# Fitting a nanobody to a type VI secretion protein

The surface this nanobody covers is a stretch of helix, the loop after it and part of the next helix, with aromatic rings, small glycines and polar side chains lying close together. It belongs to a type VI secretion protein from Acinetobacter sp. C16S1.

The target sequence: MICILSFIFLTTACHAKSYNLTQEQMQIKNFGFSYCLTKFNSKPLSDEASKAMGGYFQKGNHDENAYKNIKEFINNYVVNDNNVYKDTNDKSILMTCLDLYNLKEYNDIVKKQDKFIFR

The starting nanobody, 118 residues long: QVQLVESGGGLVQAGGSLRLSCAASGSISGIDSVGWYRQAPGKERELVAAIYSSSGDTYYADSVKGRFTISRDNAKNTVYLQMNSLKPEDTAVYYCAAIDLDLVKRYWGQGTQVTVSS

The two are predicted to dock like this:
């Protein structure tokens, strides 16, 4: 990651550079996004999401514990998100999962799984 | 636990064909897909082809599209990989793996050697 050094904007520029992920990190990140989408109430949509989840799991090179950690993070995220939006009762599963996909904390937990890469 | 046994490997000349078999026994409930992987000496394992249990949908790596075909015989609990137009670059140990997405688990066979001579 390249930080753009400016005495006025140093901290902002450094935070903006944290989102470059390796191919292995992207595979498990997309596994997790697909897992999130399996939570659709519509069976055709959740079935399609399950196929994507399986595909990214098959392509990935992390140990099974990494995938369990990602699923646990997402399960906790979804519970917390529901508590925030319960008064509106309108937030779509797709929006919830896209918010997760763009979340800094999600990228951070994804990167932490590198210790489970095998080969 | 599911057990997988690969067979059908061997030595074949370039341009030839082989058919690999992956026979499953034990507890097969909960298996979402079966895939064929290969690993050449000094290289990383790569997914070659997969078949999904419920839909029968298939996946192929670009390097084998049009040459390899994955299929399933549910009566025999066996997944096949038909490998046509073989190239020396296809030389590897071929492994089948069964995937349980609920447990997030891969179950591997012991592998079968495929050697393609030029």
């Amino acid at each position: 990651m390249i930080c753009i050094l400016s005495f006025i904007f140093l901290t902002t520029a450094c935070h903006a550079k944290s989102y470059n992920l390796t191919q292995e990190q992207m595979q498990i990140k997309n596994f997790g996004f697909s897992y999130c989408l399996t939570k659709f109430n519509s069976k055709p949509l959740s079935d399609e999401a399950s196929k994507a989840m399986g595909g990214y799991f098959q392509k990935g090179n992390h140990d099974e514990n990494a995938y369990k950690n990602i699923k646990e993070f997402i399960n906790n995220y979804v519970v917390n998100d529901n508590n925030v939006y319960k008064d509106t009762n309108d937030k779509s599963i797709l929006m919830t999962c896209l918010d997760l996909y763009n979340l800094k904390e999600y990228n951070d937990i994804v990167k932490k799984q590198d210790k489970f890469i095998f080969r | 636990q599911v057990q997988l046994v690969e067979s059908g490997g061997g030595l074949v000349q370039a341009g030839g064909s082989l058919r690999l078999s992956c026979a499953a026994s034990g507890s097969i409930s909960g298996i979402d897909s079966v895939g064929w992987y290969r690993q050449a000496p000094g290289k990383e394992r790569e997914l070659v082809a997969a078949i999904y249990s419920s839909s029968g949908d298939t996946y192929y790596a670009d390097s084998v599209k049009g040459r390899f075909t994955i299929s399933r015989d549910n009566a025999k609990n066996t997944v096949y990989l038909q490998m046509n137009s073989l190239k020396p670059e296809d030389t590897a140990v071929y492994y089948c793996a069964a995937i349980d997405l609920d447990l997030v688990k891969r179950y591997w066979g012991q592998g079968t050697q495929v050697t393609v001579s030029s």

All structures and outcomes here are computed predictions, not laboratory measurements. Residues are numbered sequentially along each chain, without an antibody numbering scheme.

The nanobody's three binding loops, CDR1 to CDR3, gather with part of its framework around target F57 and Q58. Each mutant is built on and compared with the working design, meaning the best so far.

## 1. S33I

Binder S33, in CDR1, hydrogen-bonds to target Q58. Which way does S33I shift affinity?

Upward: predicted affinity rises sharply, and this mutant becomes the working design. Isoleucine gives up the hydrogen bond and rests against target G54 and Q58. Glycine leaves a helix's backbone exposed, and a larger nonpolar side chain probably covers that spot better than serine can.

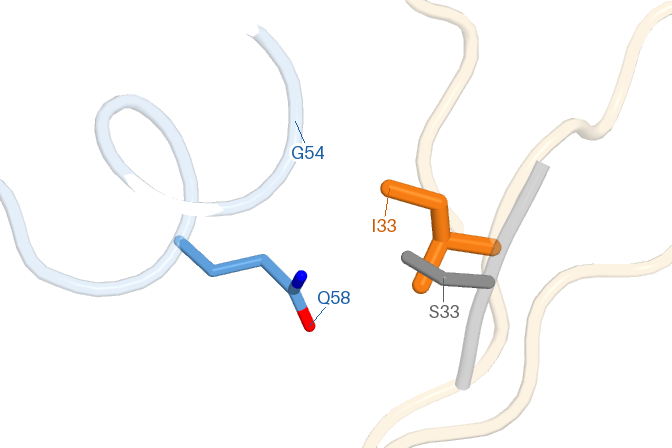
S33I beside target G54 and Q58, with the old side chain in gray, the new one in orange and target residues in blue. In every panel, a dashed line is a polar contact in that particular model; the description keeps to bonds found in a majority of the models.

## 2. V104G

Binder V104, in CDR3, nestles among target F31, F57, Y67 and K68. Does V104G make the binder stickier?

No, it is predicted to be about equally sticky, so valine stays. Glycine only grazes the target, but binder Y52, L101 and R106 gain contacts with target G54, M53 and H62, respectively. These may offset the lost packing.

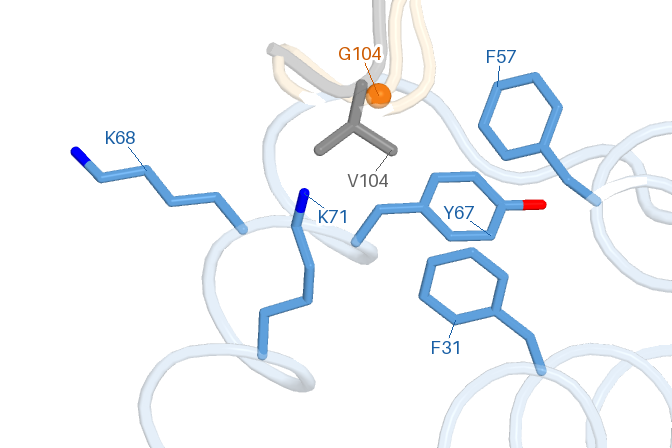
V104G among target F31, F57, Y67, K68 and K71.

## 3. Y59E/I99S

Binder Y59, in CDR2, leans on target K59, while I99, in CDR3, lies against target F57 and Q58. Would you expect Y59E/I99S to destabilise the complex?

Yes, the modelled complex is less stable, and the mutant is dropped. E59 forms no salt bridge with target K59 and merely brushes G55. S99 still touches target F57 and hydrogen-bonds to Q58. Losing nonpolar surface is a plausible cost at either position.

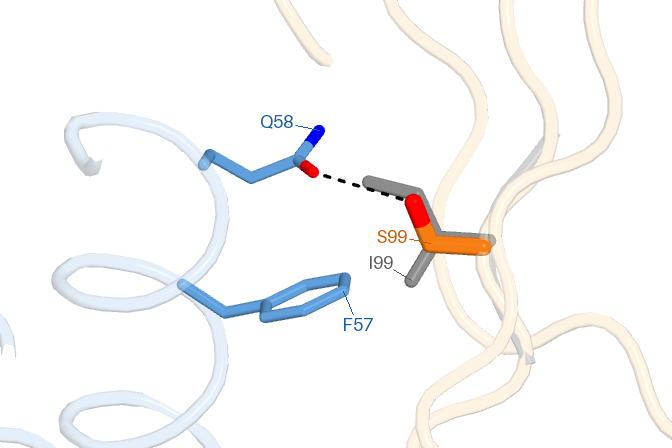
I99S beside target F57 and Q58.

## 4. D57N/V104A

Binder D57, in CDR2, forms a salt bridge with target K51, and V104 meets the target's aromatic patch of F31, F57 and Y67. Does D57N/V104A weaken or strengthen the grip?

It greatly weakens the predicted grip, and neither substitution is kept. The binder cannot be placed reliably, so there are no new contacts to read. Since position 104 tolerates glycine, suspicion falls on the charge lost at 57, although D57N is not tested alone.

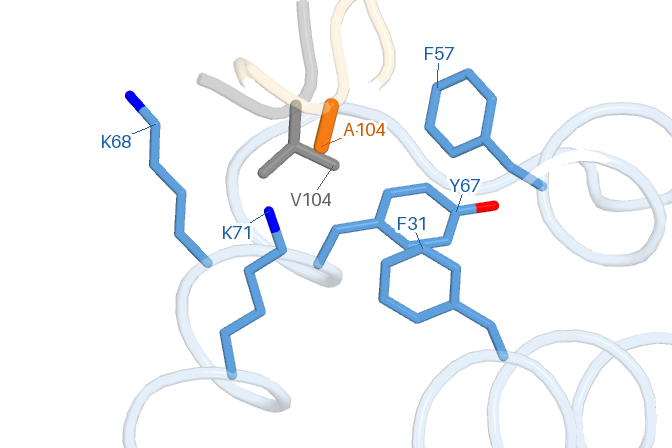
V104A with target F31, F57, Y67, K68 and K71.

## 5. I33L/D57E/I99F

Binder I33 covers target G54 and Q58, D57 pairs with target K51, and I99 contacts target F57 and Q58. What does I33L/D57E/I99F do to affinity?

It leaves predicted affinity about the same, and the working design stands. Each new side chain keeps its predecessor's partners, probably because nonpolar stays nonpolar and acid stays acid. Elsewhere some contacts form and others break, so individual gains and losses could be cancelling.

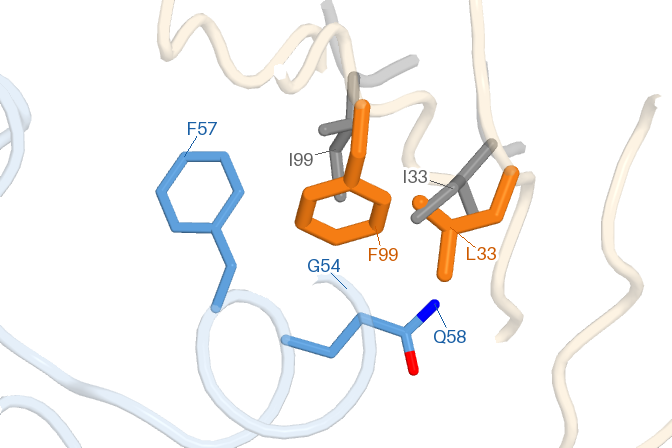
I99F and I33L against target G54, F57 and Q58.

## 6. L101V

Binder L101, in CDR3, sits over target G54 and F57. True or false: with L101V, the binder no longer binds as well?

True, it is predicted to bind less well, so leucine stays. The shorter valine touches target M53 and G54 but no longer reaches F57. That exchange of one neighbour for another does not clearly explain the decline.

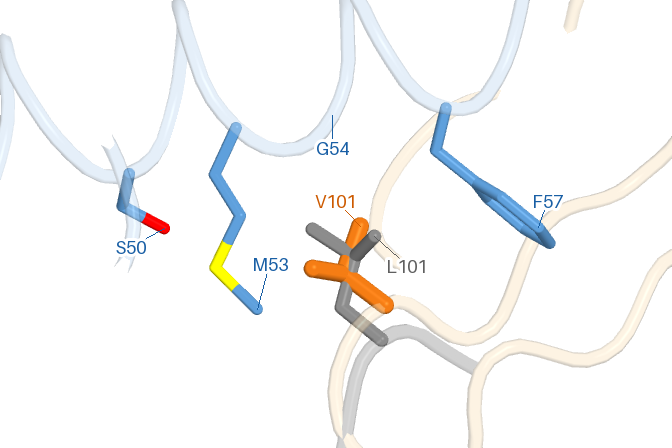
L101V near target S50, M53, G54 and F57.

## 7. Y52S/D57E/R106N

Binder Y52, in CDR2, hydrogen-bonds to the backbone of target K51 and G55, and D57 pairs with that same lysine. R106, in CDR3, lies on target F57 and bonds to the backbone of F57 and Q58. In which direction does Y52S/D57E/R106N move affinity?

Steeply downward in the prediction, with no dependable structure, and the mutant is discarded. D57E preserves the charge, so the likelier trouble is that serine and asparagine fall short of the target backbone. Their effects cannot be separated here.

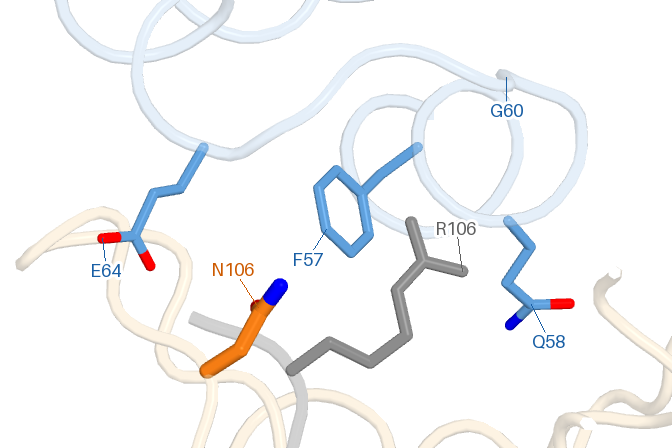
R106N with target F57, Q58, G60 and E64.

## 8. Y52E/Y59W/L103E

Besides its hydrogen bonds, binder Y52 packs against target K51. Y59 rests on target K59, and L103, in CDR3, skims target K68. Does Y52E/Y59W/L103E make the binder stickier?

No, it is predicted to be less sticky and is set aside. W59 keeps the contact with target K59, but neither glutamate forms a salt bridge with its nearby lysine. Losing the bonds and packing of Y52 is a plausible cause. Opposite charges need suitable geometry to pair.

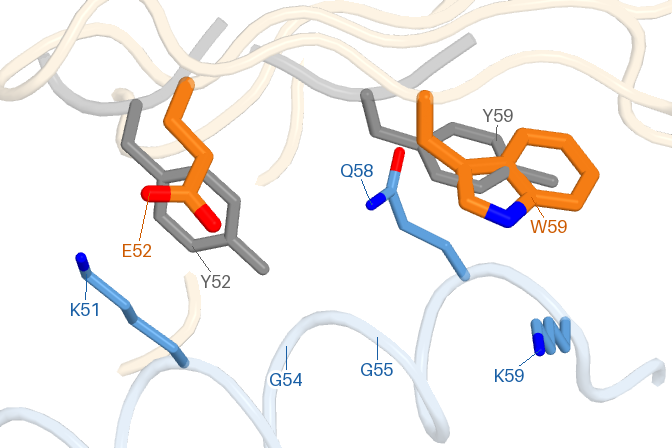
Y52E and Y59W along target K51, G54, G55, Q58 and K59.

## 9. A50S

Binder A50, in CDR2, hardly reaches target Q58. Would you expect A50S to destabilise the complex?

No, the complex is predicted to be more stable, and A50S joins the working design. The added hydroxyl hydrogen-bonds to target Q58, and binder R106 gains a bond to the backbone of target H62. Serine probably helps by giving the glutamine a polar partner with little extra bulk.

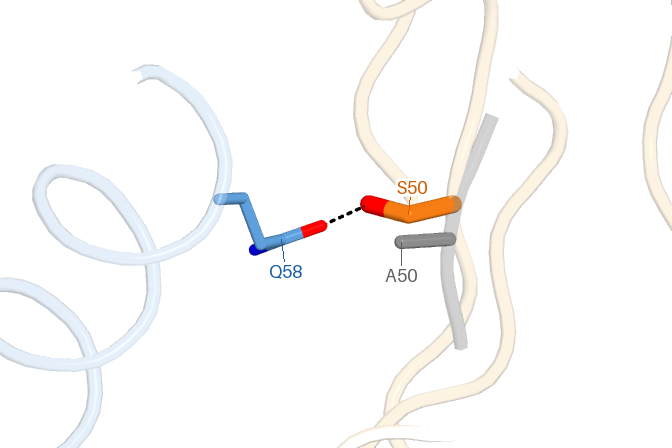
A50S next to target Q58.

## 10. S50P

Binder S50 now hydrogen-bonds to target Q58. Does S50P weaken or strengthen the grip?

It weakens the modelled grip, so serine stays. Proline touches target Q58 but has no hydroxyl to offer. Binder Y37, in the framework, also loses its bond to that glutamine's backbone, and Y59 leaves target K59. The rigid ring may be disturbing its neighbours.

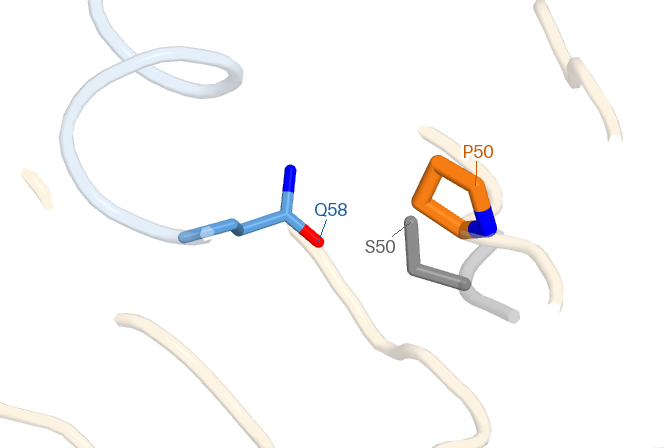
S50P next to target Q58.

## 11. L101T/R106M

Binder L101 now covers target M53, G54 and F57. R106 lies against target F57 and hydrogen-bonds to the backbone of F57, G60 and H62. What does L101T/R106M do to affinity?

It raises predicted affinity, and both substitutions are carried forward. T101 keeps target M53 and G54. M106 packs against target F57 and Q58, while its backbone bonds to target E64. The contacts do not readily explain the gain, given the lost arginine bonds. Methionine may be cheaper to bury than a charge, but neither substitution can take sole credit.

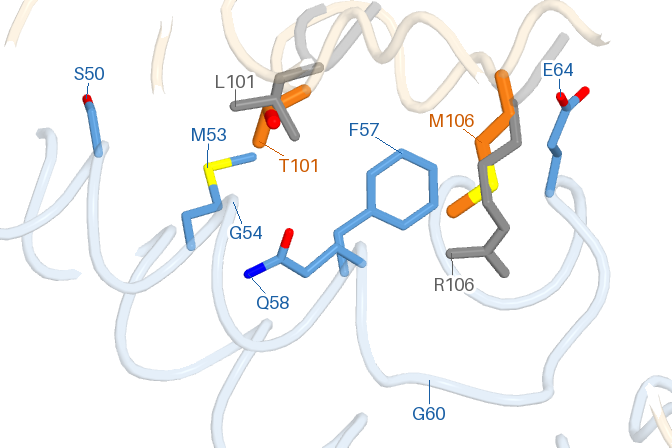
R106M and L101T with target S50, M53, G54, F57, Q58, G60 and E64.

## 12. Y52F/V104G

Binder Y52 bonds to the backbone of target K51 and G55, and V104 occupies the target's aromatic patch. True or false: Y52F/V104G binds less well than the working design?

True, predicted binding is far poorer, with no trustworthy placement, and the mutant is dropped. V104G is tolerated in mutant 2, which points toward the missing tyrosine hydroxyl. The surrounding design has changed since then, so that remains an inference.

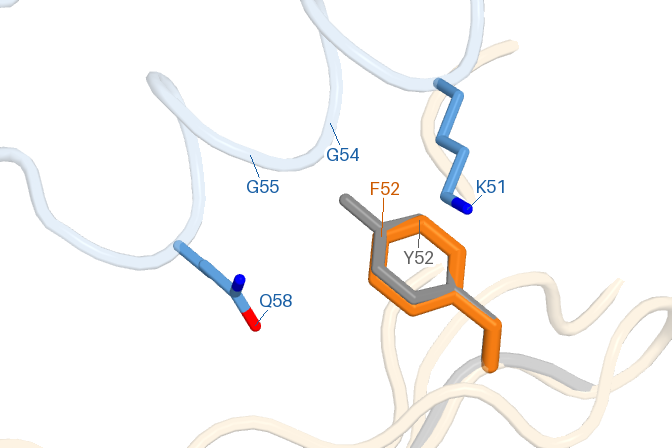
Y52F, laid onto the earlier design's pose, with target K51, G54, G55 and Q58.

## 13. S50T

Binder S50 offers its hydroxyl to target Q58. Which way does S50T shift affinity?

Downward: predicted affinity falls a long way, and serine remains. No reliable structure emerges to show why. Threonine retains a hydroxyl but adds a methyl group, which may crowd the site or turn the hydroxyl away from its partner.

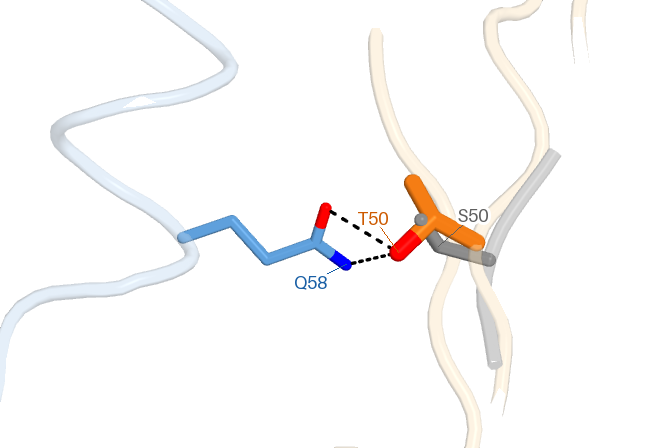
S50T with target Q58.

## 14. I33L/Y52F/Y59H

Binder I33 covers target G54 and Q58, Y52 bonds to the target helix's backbone, and Y59 leans on target K59. Does I33L/Y52F/Y59H make the binder stickier?

No, it is predicted to be far less sticky and is not kept. The binder shifts, putting L33 on target F57 and Q58, F52 on target G54, G55 and Q58, and H59 on target Q58 and K59. Binder positions 37 and 52 lose their bonds to the target backbone. Y52F again accompanies a large drop, suggesting, without proving, that the hydroxyl helps position the binder.

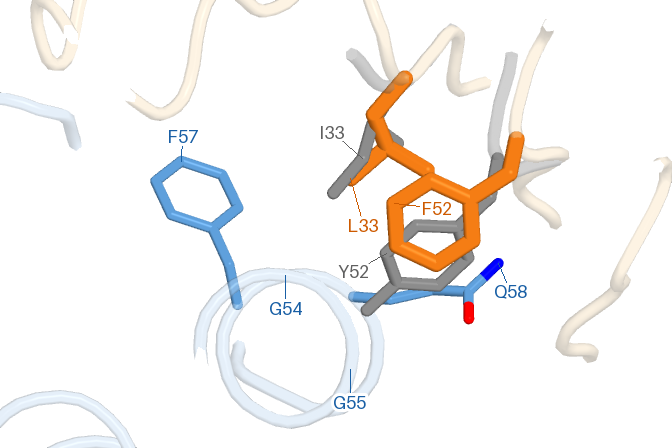
Y52F and I33L near target G54, G55, F57 and Q58, with the old binder laid onto the new pose.

## 15. M106L

Binder M106 contacts target F57 and Q58, and its backbone bonds to target E64. Would you expect M106L to destabilise the complex?

Yes, computed stability falls, and methionine stays. Leucine retains only the contact with target F57. Being shorter and branched, it probably cannot follow the path of a long, flexible side chain.

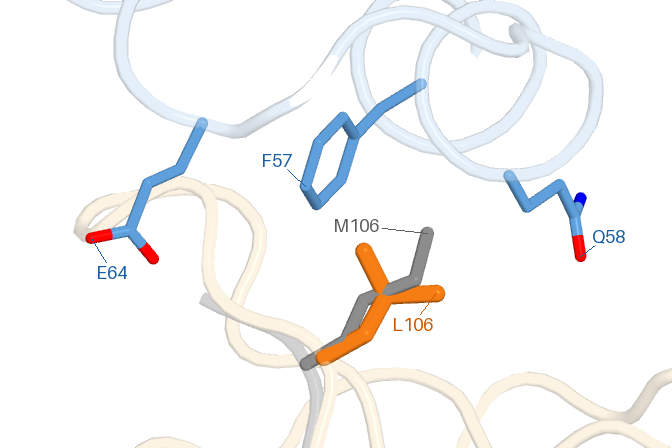
M106L beside target F57, Q58 and E64.

## 16. I99L/V104G/M106R

Binder I99 and M106 both touch target F57 and Q58, while V104 meets target F31, F57, Y67 and K68. Does I99L/V104G/M106R weaken or strengthen the grip?

It strengthens the predicted grip, and all three enter the working design. L99 keeps the same partners, and G104 makes only glancing contact. R106 restores the bonds to the backbone of target F57, G60 and H62 and adds one to Y67. Binder T101 also reaches target F57, though K105 loses a salt bridge with target E64. Removing the valine may give arginine room to settle, but no substitution is isolated here.

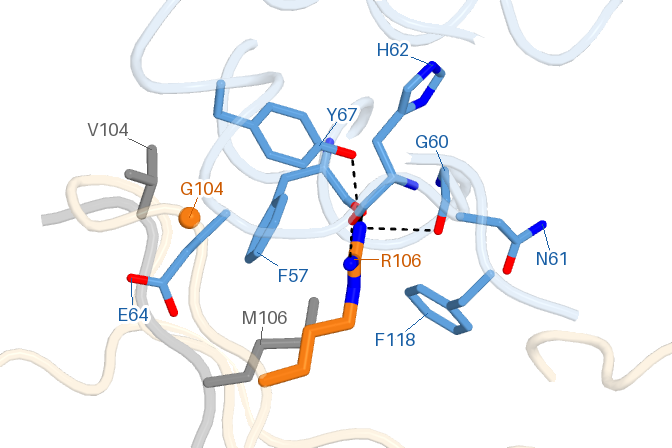
M106R and V104G among target F57, G60, N61, H62, E64, Y67 and F118.

## 17. D57E

Binder D57 lies against target K51 and forms a salt bridge with it. What does D57E do to affinity?

It leaves predicted affinity essentially unchanged, so aspartate stays. Glutamate makes the same contacts, presumably because the flexible lysine accommodates either length of acid.

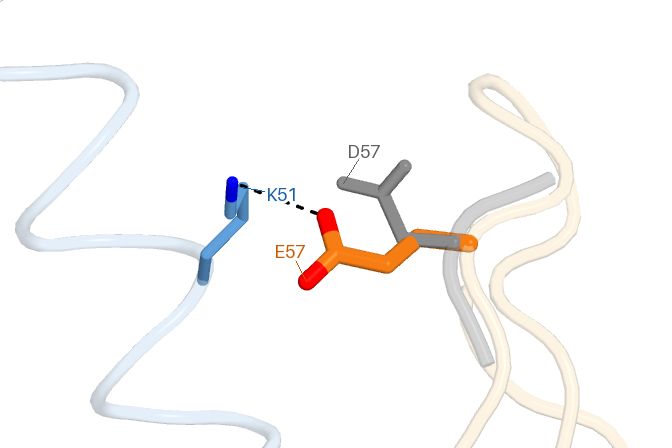
D57E beside target K51.

## 18. R106D

Binder R106 hydrogen-bonds to target Y67 and to the backbone of target F57, G60 and H62. True or false: with R106D, the binder no longer binds as well?

True, it is predicted to bind far less well, and arginine stays. The model finds no convincing arrangement. Aspartate is short and negative, so it probably can neither cover target F57 nor donate hydrogen bonds to the backbone carbonyls nearby.

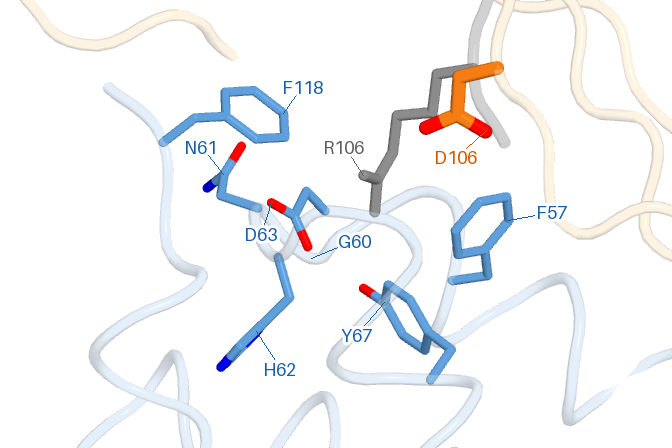
R106D, laid onto the earlier design's pose, with target F57, G60, N61, H62, D63, Y67 and F118.

## 19. I33L

Binder I33 now rests on target G54. In which direction does I33L move affinity?

Downward: predicted affinity drops, and isoleucine stays. Leucine still covers that glycine, but binder Y52 loses its bond to target G55, and D57 and T101 lose packing against target K51 and G54. A new bond from the T101 backbone to target K71 apparently does not compensate. Moving the side chain's branch point may nudge the neighbours out of place.

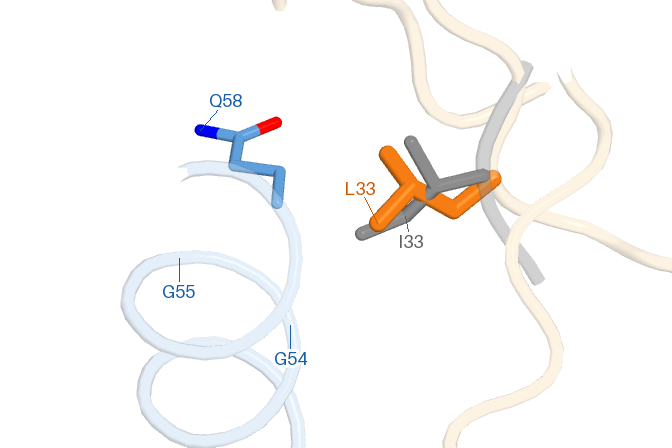
I33L against target G54, G55 and Q58.

## What this target wants from a binder

The best design overall is mutant 16, which carries S33I/A50S/I99L/L101T/V104G and is predicted to bind far better than the start.

Its sequence: QVQLVESGGGLVQAGGSLRLSCAASGSISGIDIVGWYRQAPGKERELVASIYSSSGDTYYADSVKGRFTISRDNAKNTVYLQMNSLKPEDTAVYYCAALDTDLGKRYWGQGTQVTVSS

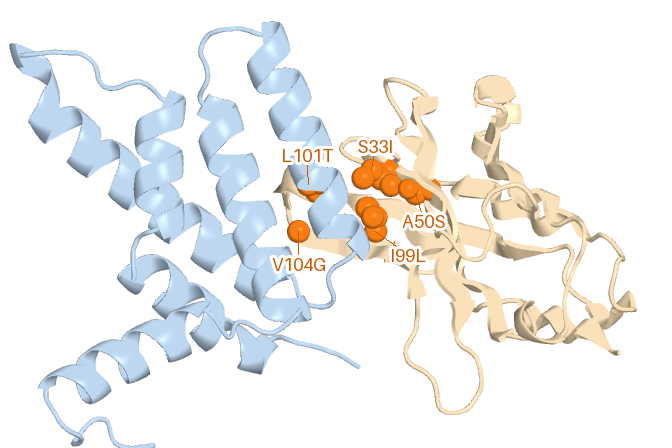
The final complex, with the target in pale blue, the binder in pale orange and side chains that differ from the start as orange spheres.

Along the target helix, the predictions favor a close fit. Isoleucine at binder position 33 covers target G54 and outperforms both serine and leucine. Serine at 50 gives target Q58 a small hydrogen-bonding partner. Tyrosine at 52 bonds to the helix backbone, and every mutant replacing it fares worse, though always alongside other substitutions. Either acid at 57 pairs with target K51. Binder Y59 rests on target K59, while framework Y37 and L47 flank target Q58.

Around target F57, the predictions favor a nonpolar residue at binder position 99 and a long side chain at 106. The best design uses leucine and arginine, the latter bonding to the target loop and Y67, though methionine at 106 also features in an improved mutant. Threonine at 101 and glycine at 104 appear in gains only as parts of combinations.

The predictions argue against threonine or proline at binder position 50, valine at 101, and leucine or especially aspartate at 106. More tentatively, they discourage removing the charge at 57 or the hydroxyl at 52. On this surface, even moving or adding a methyl group can cost predicted affinity, so side-chain shape deserves as much attention as chemical class.